Researcher: The target is proteasome assembly chaperone 3 from Coccomyxa: MVQSFPVRTQQWEADVGGTRTDFLSTLYTDRLMVVATQLGALGTIQSAKAEAVLEGQHTFAVDTLLGRRDDSALTVCARHMAEKLLDAGCTRPLLLSVGLRDHSLEAMRSIIGEVLDHPLW

The starting nanobody, numbered sequentially along its chain, is: QVQLVESGGGLVQAGGSLRLSCAASGSSFSIFLIGWYRQAPGKQRDFLAVIGTKGNTNYADSVKGRFTISRDNAKNTAYLQMNSLKVEDTAVYYCAAIDLSDLDKLYWGQGTQVTVSS

Structure prediction before any mutation:
Amino acid sequence: MVQSFPVRTQQWEADVGGTRTDFLSTLYTDRLMVVATQLGALGTIQSAKAEAVLEGQHTFAVDTLLGRRDDSALTVCARHMAEKLLDAGCTRPLLLSVGLRDHSLEAMRSIIGEVLDHPLW
Amino acid sequence: QVQLVESGGGLVQAGGSLRLSCAASGSSFSIFLIGWYRQAPGKQRDFLAVIGTKGNTNYADSVKGRFTISRDNAKNTAYLQMNSLKVEDTAVYYCAAIDLSDLDKLYWGQGTQVTVSS
Repeated sequence: MVQSFPVRTQQWEADVGGTRTDFLSTLYTDRLMVVATQLGALGTIQSAKAEAVLEGQHTFAVDTLLGRRDDSALTVCARHMAEKLLDAGCTRPLLLSVGLRDHSLEAMRSIIGEVLDHPLW
Repeated sequence: QVQLVESGGGLVQAGGSLRLSCAASGSSFSIFLIGWYRQAPGKQRDFLAVIGTKGNTNYADSVKGRFTISRDNAKNTAYLQMNSLKVEDTAVYYCAAIDLSDLDKLYWGQGTQVTVSS
């Protein structure tokens, strides 16, 4: 549900693994939502948030909210994106939907780079 | 491989301004996400500002409206304009670069001291 505070949104497209990929990022008061899709629809939806850490190193809890829970590549992508977002100043939890035809590591790195190069948070 | 060198730090009175520079050598800035951070003694390093390869920016709430990040890719240099400085802005200021072609590569400068006196 969208809150009454200002909601900032960016949309763009980029080539990921030779395939046009649509991106949407939306900054809510309590989280950042990112969608990257080649399918025109939402894929598996995951939540990634920083846990309390010792000695300045963060770990991230990743929960699958909707969709298949057995895709480890999507979990790694969510964790990696949340880590890089925190490095770039995003302290909000990440809500991520990735809808790619191929979940290769290169495609997922491309998605993370595109989001980082469009800071909204 | 890129090397980053910060400059422009020093002593300034509260309410004053400073402009920090972050110069890169060894590689072009064009593929880097550039950020500014600071660390006071005994504290964790704080995020201040970030600028993307196309000029999109984001700022920490504590400096929004007072600090402005910019970049000049032709000069391989990023800047942090700091206005309305407060004593609590006293820290070592660092720039950092993230290689967007290789997300595991994060480069840090050695830092420049900013001291704000009342």

Modeller: All structures and outcomes here come from computation, not from experimental measurement.

Researcher: The binder's Phe32, in CDR1, has no steady contact with the target. Does Phe32→Leu impair predicted binding?

Modeller: No, it is left intact. Leucine makes no lasting contact either, so the starting design remains our template, the best so far.

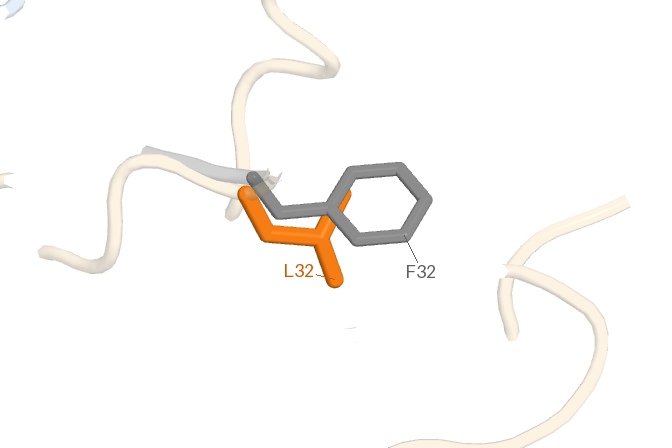
Phe32→Leu, with no target residue near enough to draw; close-ups show old side chains gray, new ones orange and target residues blue. In every panel, a dashed line is a polar contact in that particular model; the text goes by what most predictions agree on, which may be fewer bonds.

Researcher: Evaluate Ile98→Leu, at a CDR3 position without a steady contact: better, worse or equivalent?

Modeller: A better binder is predicted, and this becomes the template. Leu98 only grazes the target's Lys84 and Leu116. However, the binder's Asn58 gains a hydrogen bond to the target's Ala88 backbone, and its Leu100 now rests against Gly113. Moving the side chain's branch point may help the loops settle.

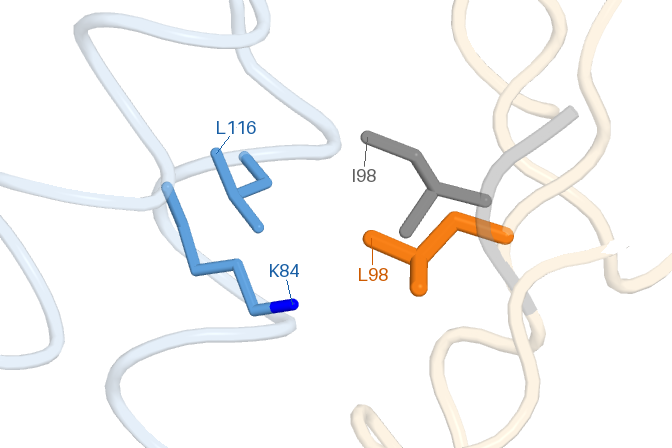
Ile98→Leu with target Lys84 and Leu116.

Researcher: Leu33 in CDR1 lies against the target's Leu116. Does Leu33→Tyr reduce predicted affinity?

Modeller: Yes, sharply, and no reliable binding arrangement emerges. A large ring with a hydroxyl probably fits poorly where two leucines met. We keep Leu33.

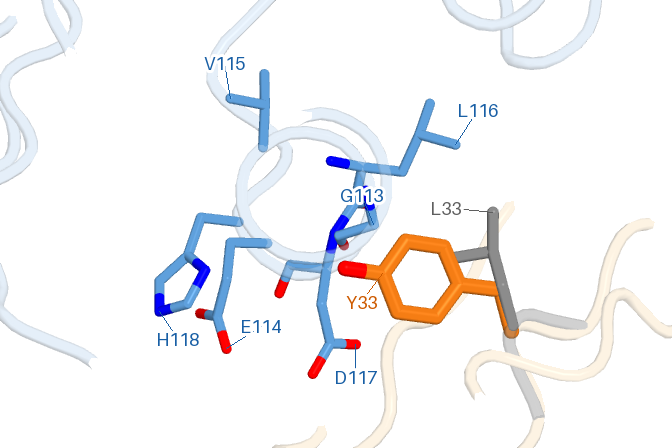
Leu33→Tyr overlaid on the template's pose, with target residues Gly113 through His118.

Researcher: I'm thinking about Thr57→Ser in CDR2, where threonine brushes the target's Pro119. Worth it?

Modeller: Not for binding; no real change is expected. Serine brushes Pro119 too, so the methyl group seems dispensable. The bond from the binder's Asn58 to Ala88 disappears at no evident cost. The template stays.

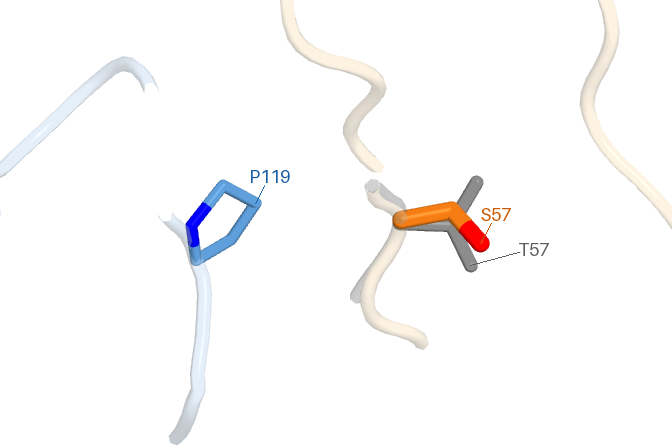
Thr57→Ser with target Pro119.

Researcher: Lys54 in CDR2 makes slight contact with the target's Asp117 and His118. Would Lys54→Leu be a step backward?

Modeller: Yes, predicted binding worsens greatly, and the nanobody cannot be placed with confidence. Lysine forms a salt bridge with Asp117 in the starting model, so its positive charge may matter more than the light contact suggests. Lys54 stays.

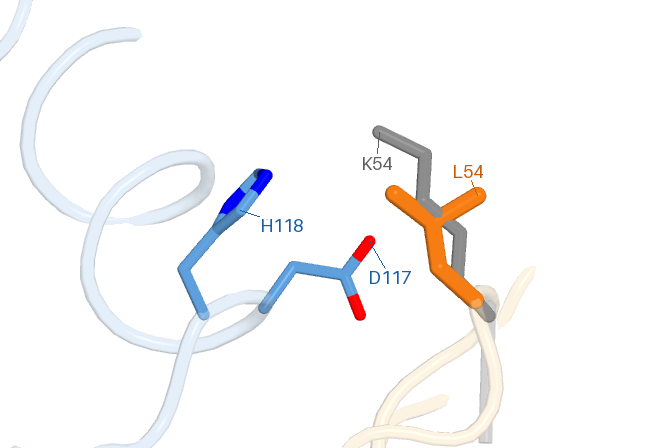
Lys54→Leu with target Asp117 and His118.

Researcher: Asn56 in CDR2 rests on the target's Pro119, and Leu100 in CDR3 on Gly113, Leu116 and Asp117. Do Asn56→Leu and Leu100→Thr together impair predicted binding?

Modeller: Yes, severely, leaving no dependable model of the complex. One mutation removes a polar amide and the other shortens a hydrophobic side chain. Either could be responsible, and neither is kept.

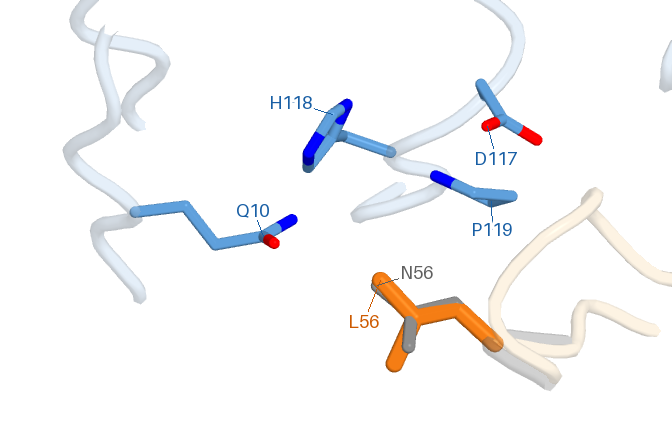
Asn56→Leu overlaid on the template's pose, with target Gln10, Asp117, His118 and Pro119.

Researcher: Leu103 in CDR3 nestles against the target's His80, Arg109 and Ile112, while its backbone hydrogen-bonds to Lys84. How does Leu103→Tyr rate: better, worse or equivalent?

Modeller: A much worse binder is predicted, with no convincing placement. Leucine fits among helical residues from two stretches of the target, and tyrosine is probably too long and rigid for that space. We retain leucine.

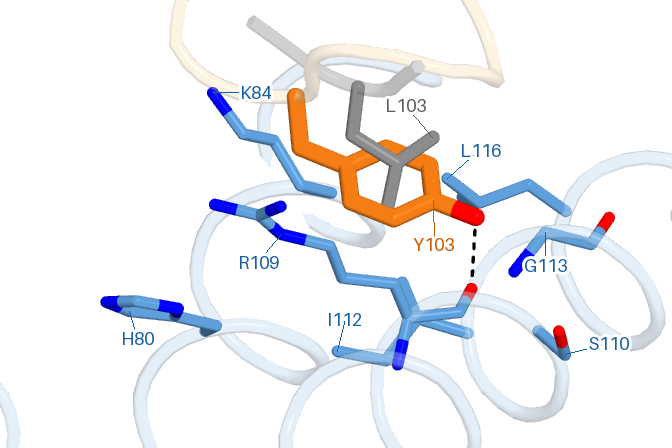
Leu103→Tyr with target residues including His80, Lys84, Arg109 and Ile112.

Researcher: Leu106 in CDR3 has no persistent target contact. Does Leu106→Arg reduce predicted affinity?

Modeller: No, it raises it. Arginine lies against the target's Asp87 and forms a salt bridge with it. Its length and positive charge apparently let it engage an acidic group that leucine could not. This is the new template.

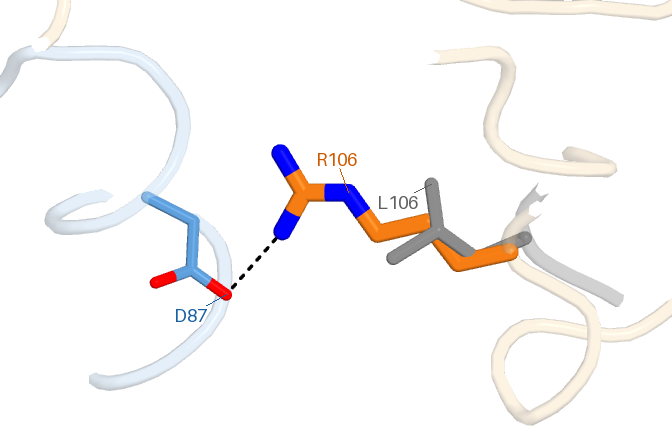
Leu106→Arg with target Asp87.

Researcher: Asn58 in CDR2 hydrogen-bonds to the target's Ala88 backbone and leans on Trp121. Is Asn58→Asp worth it?

Modeller: Probably not; binding is predicted to fall steeply, with no trustworthy pose. Aspartate cannot donate a hydrogen bond to a backbone carbonyl. But that bond also vanished harmlessly with Thr57→Ser, so placing a negative charge beside the carbonyl and tryptophan may be the larger problem. Asn58 stays.

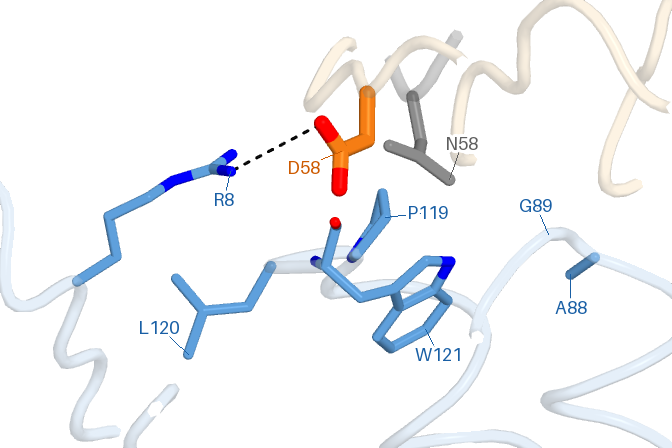
Asn58→Asp with target residues including Ala88, Gly89 and Trp121.

Researcher: In CDR2, Gly52 grazes the target's Asp117, and Asn56 sits on Pro119. Would Gly52→Trp with Asn56→Ile be a step backward?

Modeller: Yes, a large one in the predictions, which find no clear way to dock it. Tryptophan may crowd a spot where glycine allowed close approach, though losing the amide at 56 could also matter. Both mutations are dropped.

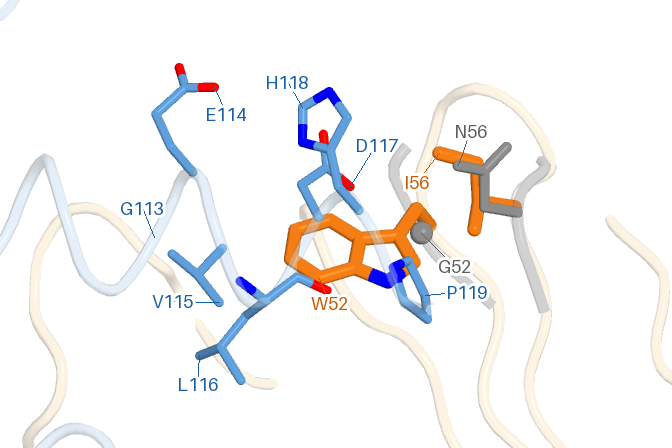
Gly52→Trp and Asn56→Ile overlaid on the template's pose, with target residues Gly113 through Pro119.

Researcher: Neither Ile34 in CDR1 nor Asp99 in CDR3 touches the target steadily. Does Ile34→Pro with Asp99→Asn impair predicted binding?

Modeller: No, it improves it, and both enter the template. The contacts don't explain why. Neither new residue engages the target, while the binder's Leu100 loses contact with Leu116 and its Asp104 loses a salt bridge to Arg109. Altered loop shape or charge might contribute, but neither mutation can be credited alone.

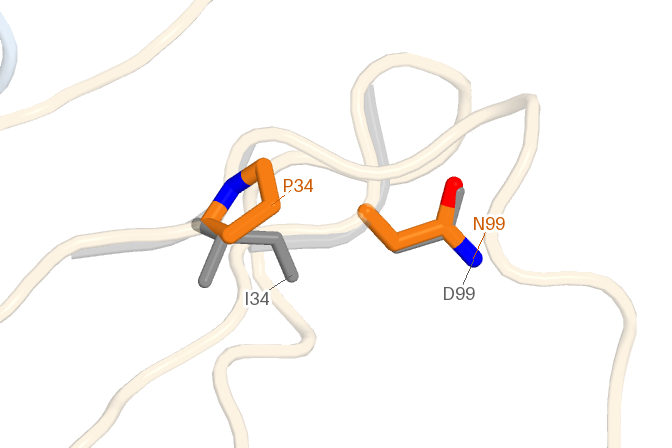
Ile34→Pro and Asp99→Asn, with no target residue near enough to draw.

Researcher: The binder's Gly52 now skims the target's Asp117 and Pro119, and its Leu100 lies on Gly113 and Asp117. Evaluate Gly52→Leu with Leu100→Phe: better, worse or equivalent?

Modeller: Far worse by prediction, without a credible bound arrangement. Both add bulk near Asp117, so crowding is plausible, though I can't assign it to one site. The template is unchanged.

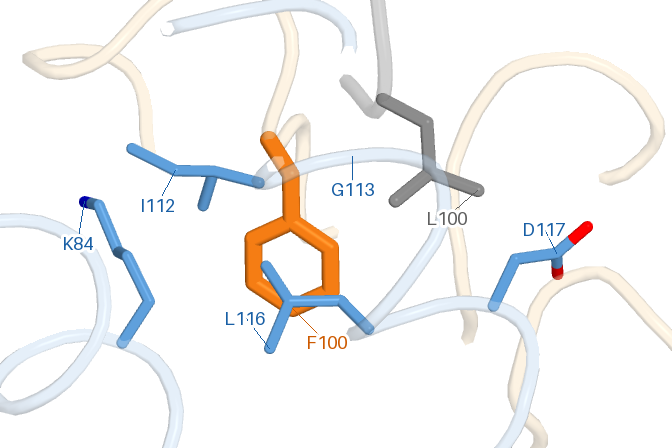
Leu100→Phe overlaid on the template's pose, with target residues including Gly113, Leu116 and Asp117.

Researcher: Does Gly52→Asp alone, at that same spot beside the target's Asp117 and Pro119, reduce predicted affinity?

Modeller: Yes, drastically, and the pose becomes uncertain. Repulsion from Asp117 may contribute, but the designs with uncharged replacements fare badly too. A shared explanation would be that position 52 has little room for a side chain. Glycine stays.

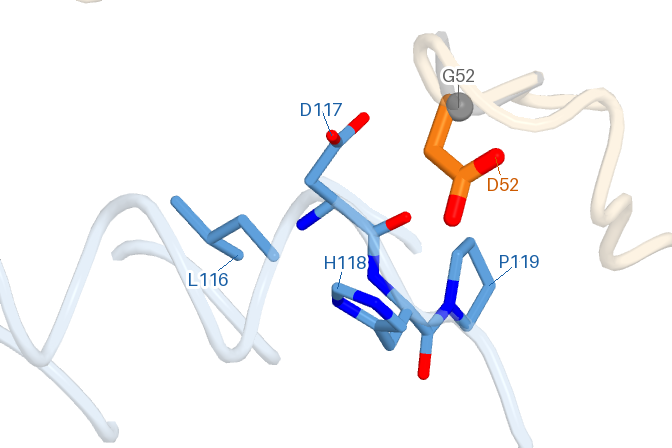
Gly52→Asp overlaid on the template's pose, with target residues Leu116 through Pro119.

Researcher: I'm thinking about Leu98→Ser with Leu103→Asp in CDR3. Leu98 grazes the target's Lys84 and Leu116; Leu103 sits against His80, Arg109 and Ile112, with a backbone bond to Lys84. Worth it?

Modeller: Probably not; a large loss of binding is expected. Ser98 has no steady contact, and Asp103 only brushes Lys84, Arg109 and Gly113. The binder's Leu100 loses its packing and Arg106 its salt bridge, while Phe32 comes to lie on the target's Gly113, Leu116 and Asp117. Removing two hydrophobic side chains seems to rearrange the interface, despite the positive charges near Asp103. Neither mutation is kept.

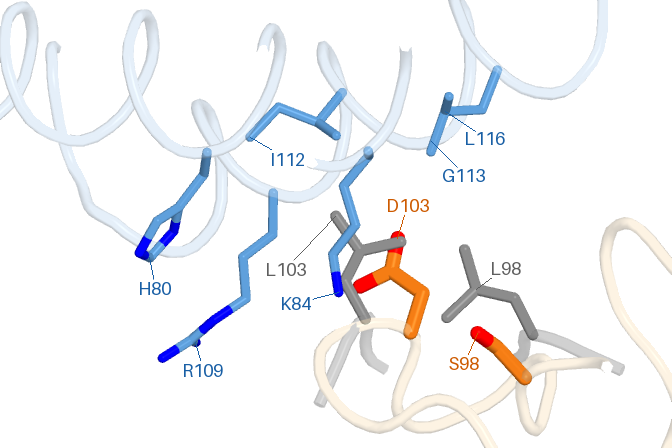
Leu103→Asp and Leu98→Ser with target residues including His80, Lys84, Arg109 and Ile112.

Researcher: The binder's Leu33 still rests on the target's Leu116. Would Leu33→Ile be a step backward?

Modeller: Yes, predicted binding worsens. Isoleucine contacts both Leu116 and Asp117, and the binder's Asp104 regains its salt bridge with Arg109, so the contacts don't account for the decline. Together with the tyrosine result, it suggests leucine's particular shape matters. We keep it.

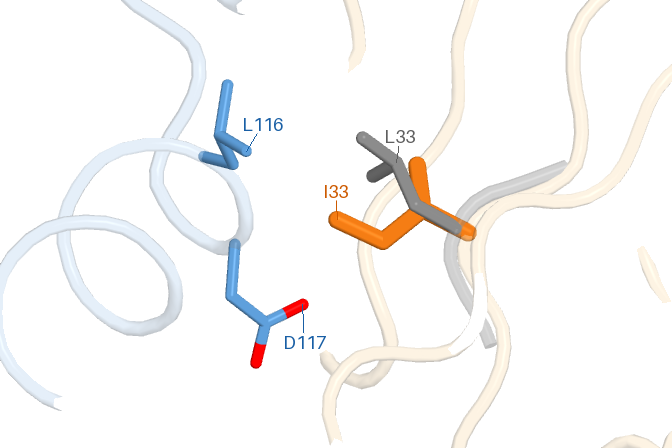
Leu33→Ile with target Leu116 and Asp117.

Researcher: In CDR2, Gly52 skims the target's Asp117 and Pro119, while Asn58 bonds to the Ala88 backbone and meets Trp121. Does Gly52→Tyr with Asn58→Ser impair predicted binding?

Modeller: Yes, heavily, and no reliable complex appears. Tyrosine may crowd position 52, and serine may be too short to replace asparagine's contacts. Their effects can't be separated, and the template stands.

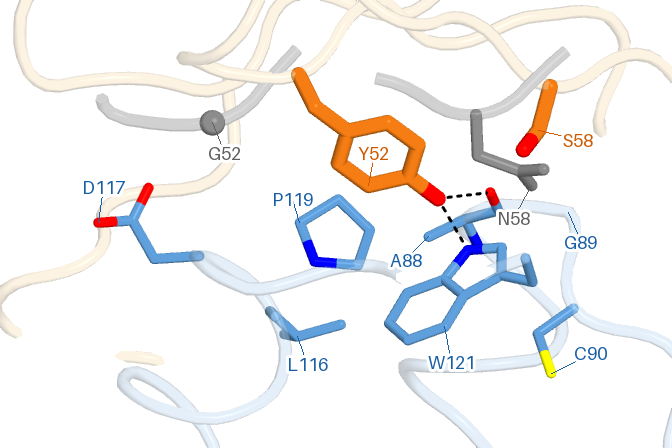
Gly52→Tyr and Asn58→Ser with target residues including Ala88, Asp117, Pro119 and Trp121.

Researcher: Which design is best overall?

Modeller: The one carrying Ile34→Pro, Ile98→Leu, Asp99→Asn and Leu106→Arg. It has a confidently modelled interface and is predicted to bind far better than the starting nanobody: QVQLVESGGGLVQAGGSLRLSCAASGSSFSIFLPGWYRQAPGKQRDFLAVIGTKGNTNYADSVKGRFTISRDNAKNTAYLQMNSLKVEDTAVYYCAALNLSDLDKRYWGQGTQVTVSS

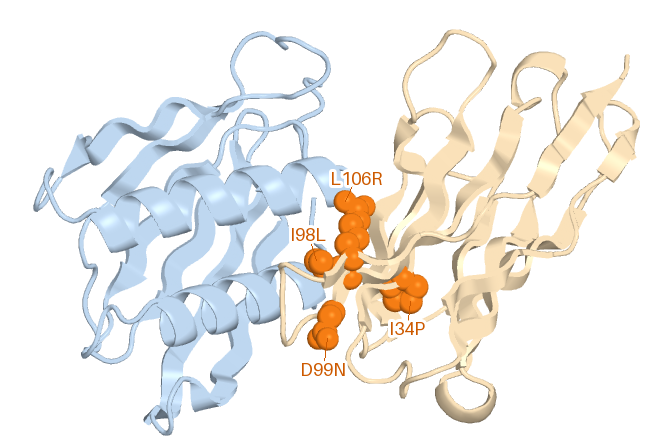
The final complex, with the target pale blue, the binder pale orange and the mutated side chains as orange spheres.

Researcher: What does this target want from a binder?

Modeller: The predictions favor leucines against its helices: binder position 33 on Leu116, 100 on Gly113 and Asp117, and 103 against His80, Arg109 and Ile112. They also favor positive partners for two target aspartates: Lys54 for Asp117, which Thr53 also hydrogen-bonds, and Arg106 for Asp87.

Neutral amides suit the nearby loops. The binder's Asn56 rests on Pro119 and bonds to Gln10, while Asn58 meets Trp121 and the Ala88 backbone. In the framework, Tyr37 bonds to the target's Asp87 backbone and Phe47 covers Ala88 and Gly89, though neither is varied here. Leu98 and the Pro34 and Asn99 pair seem to help indirectly.

The predictions argue against a side chain at binder position 52, tyrosine at 33 or 103, isoleucine at 33, aspartate at 58, and trading Lys54's charge for a hydrophobic group.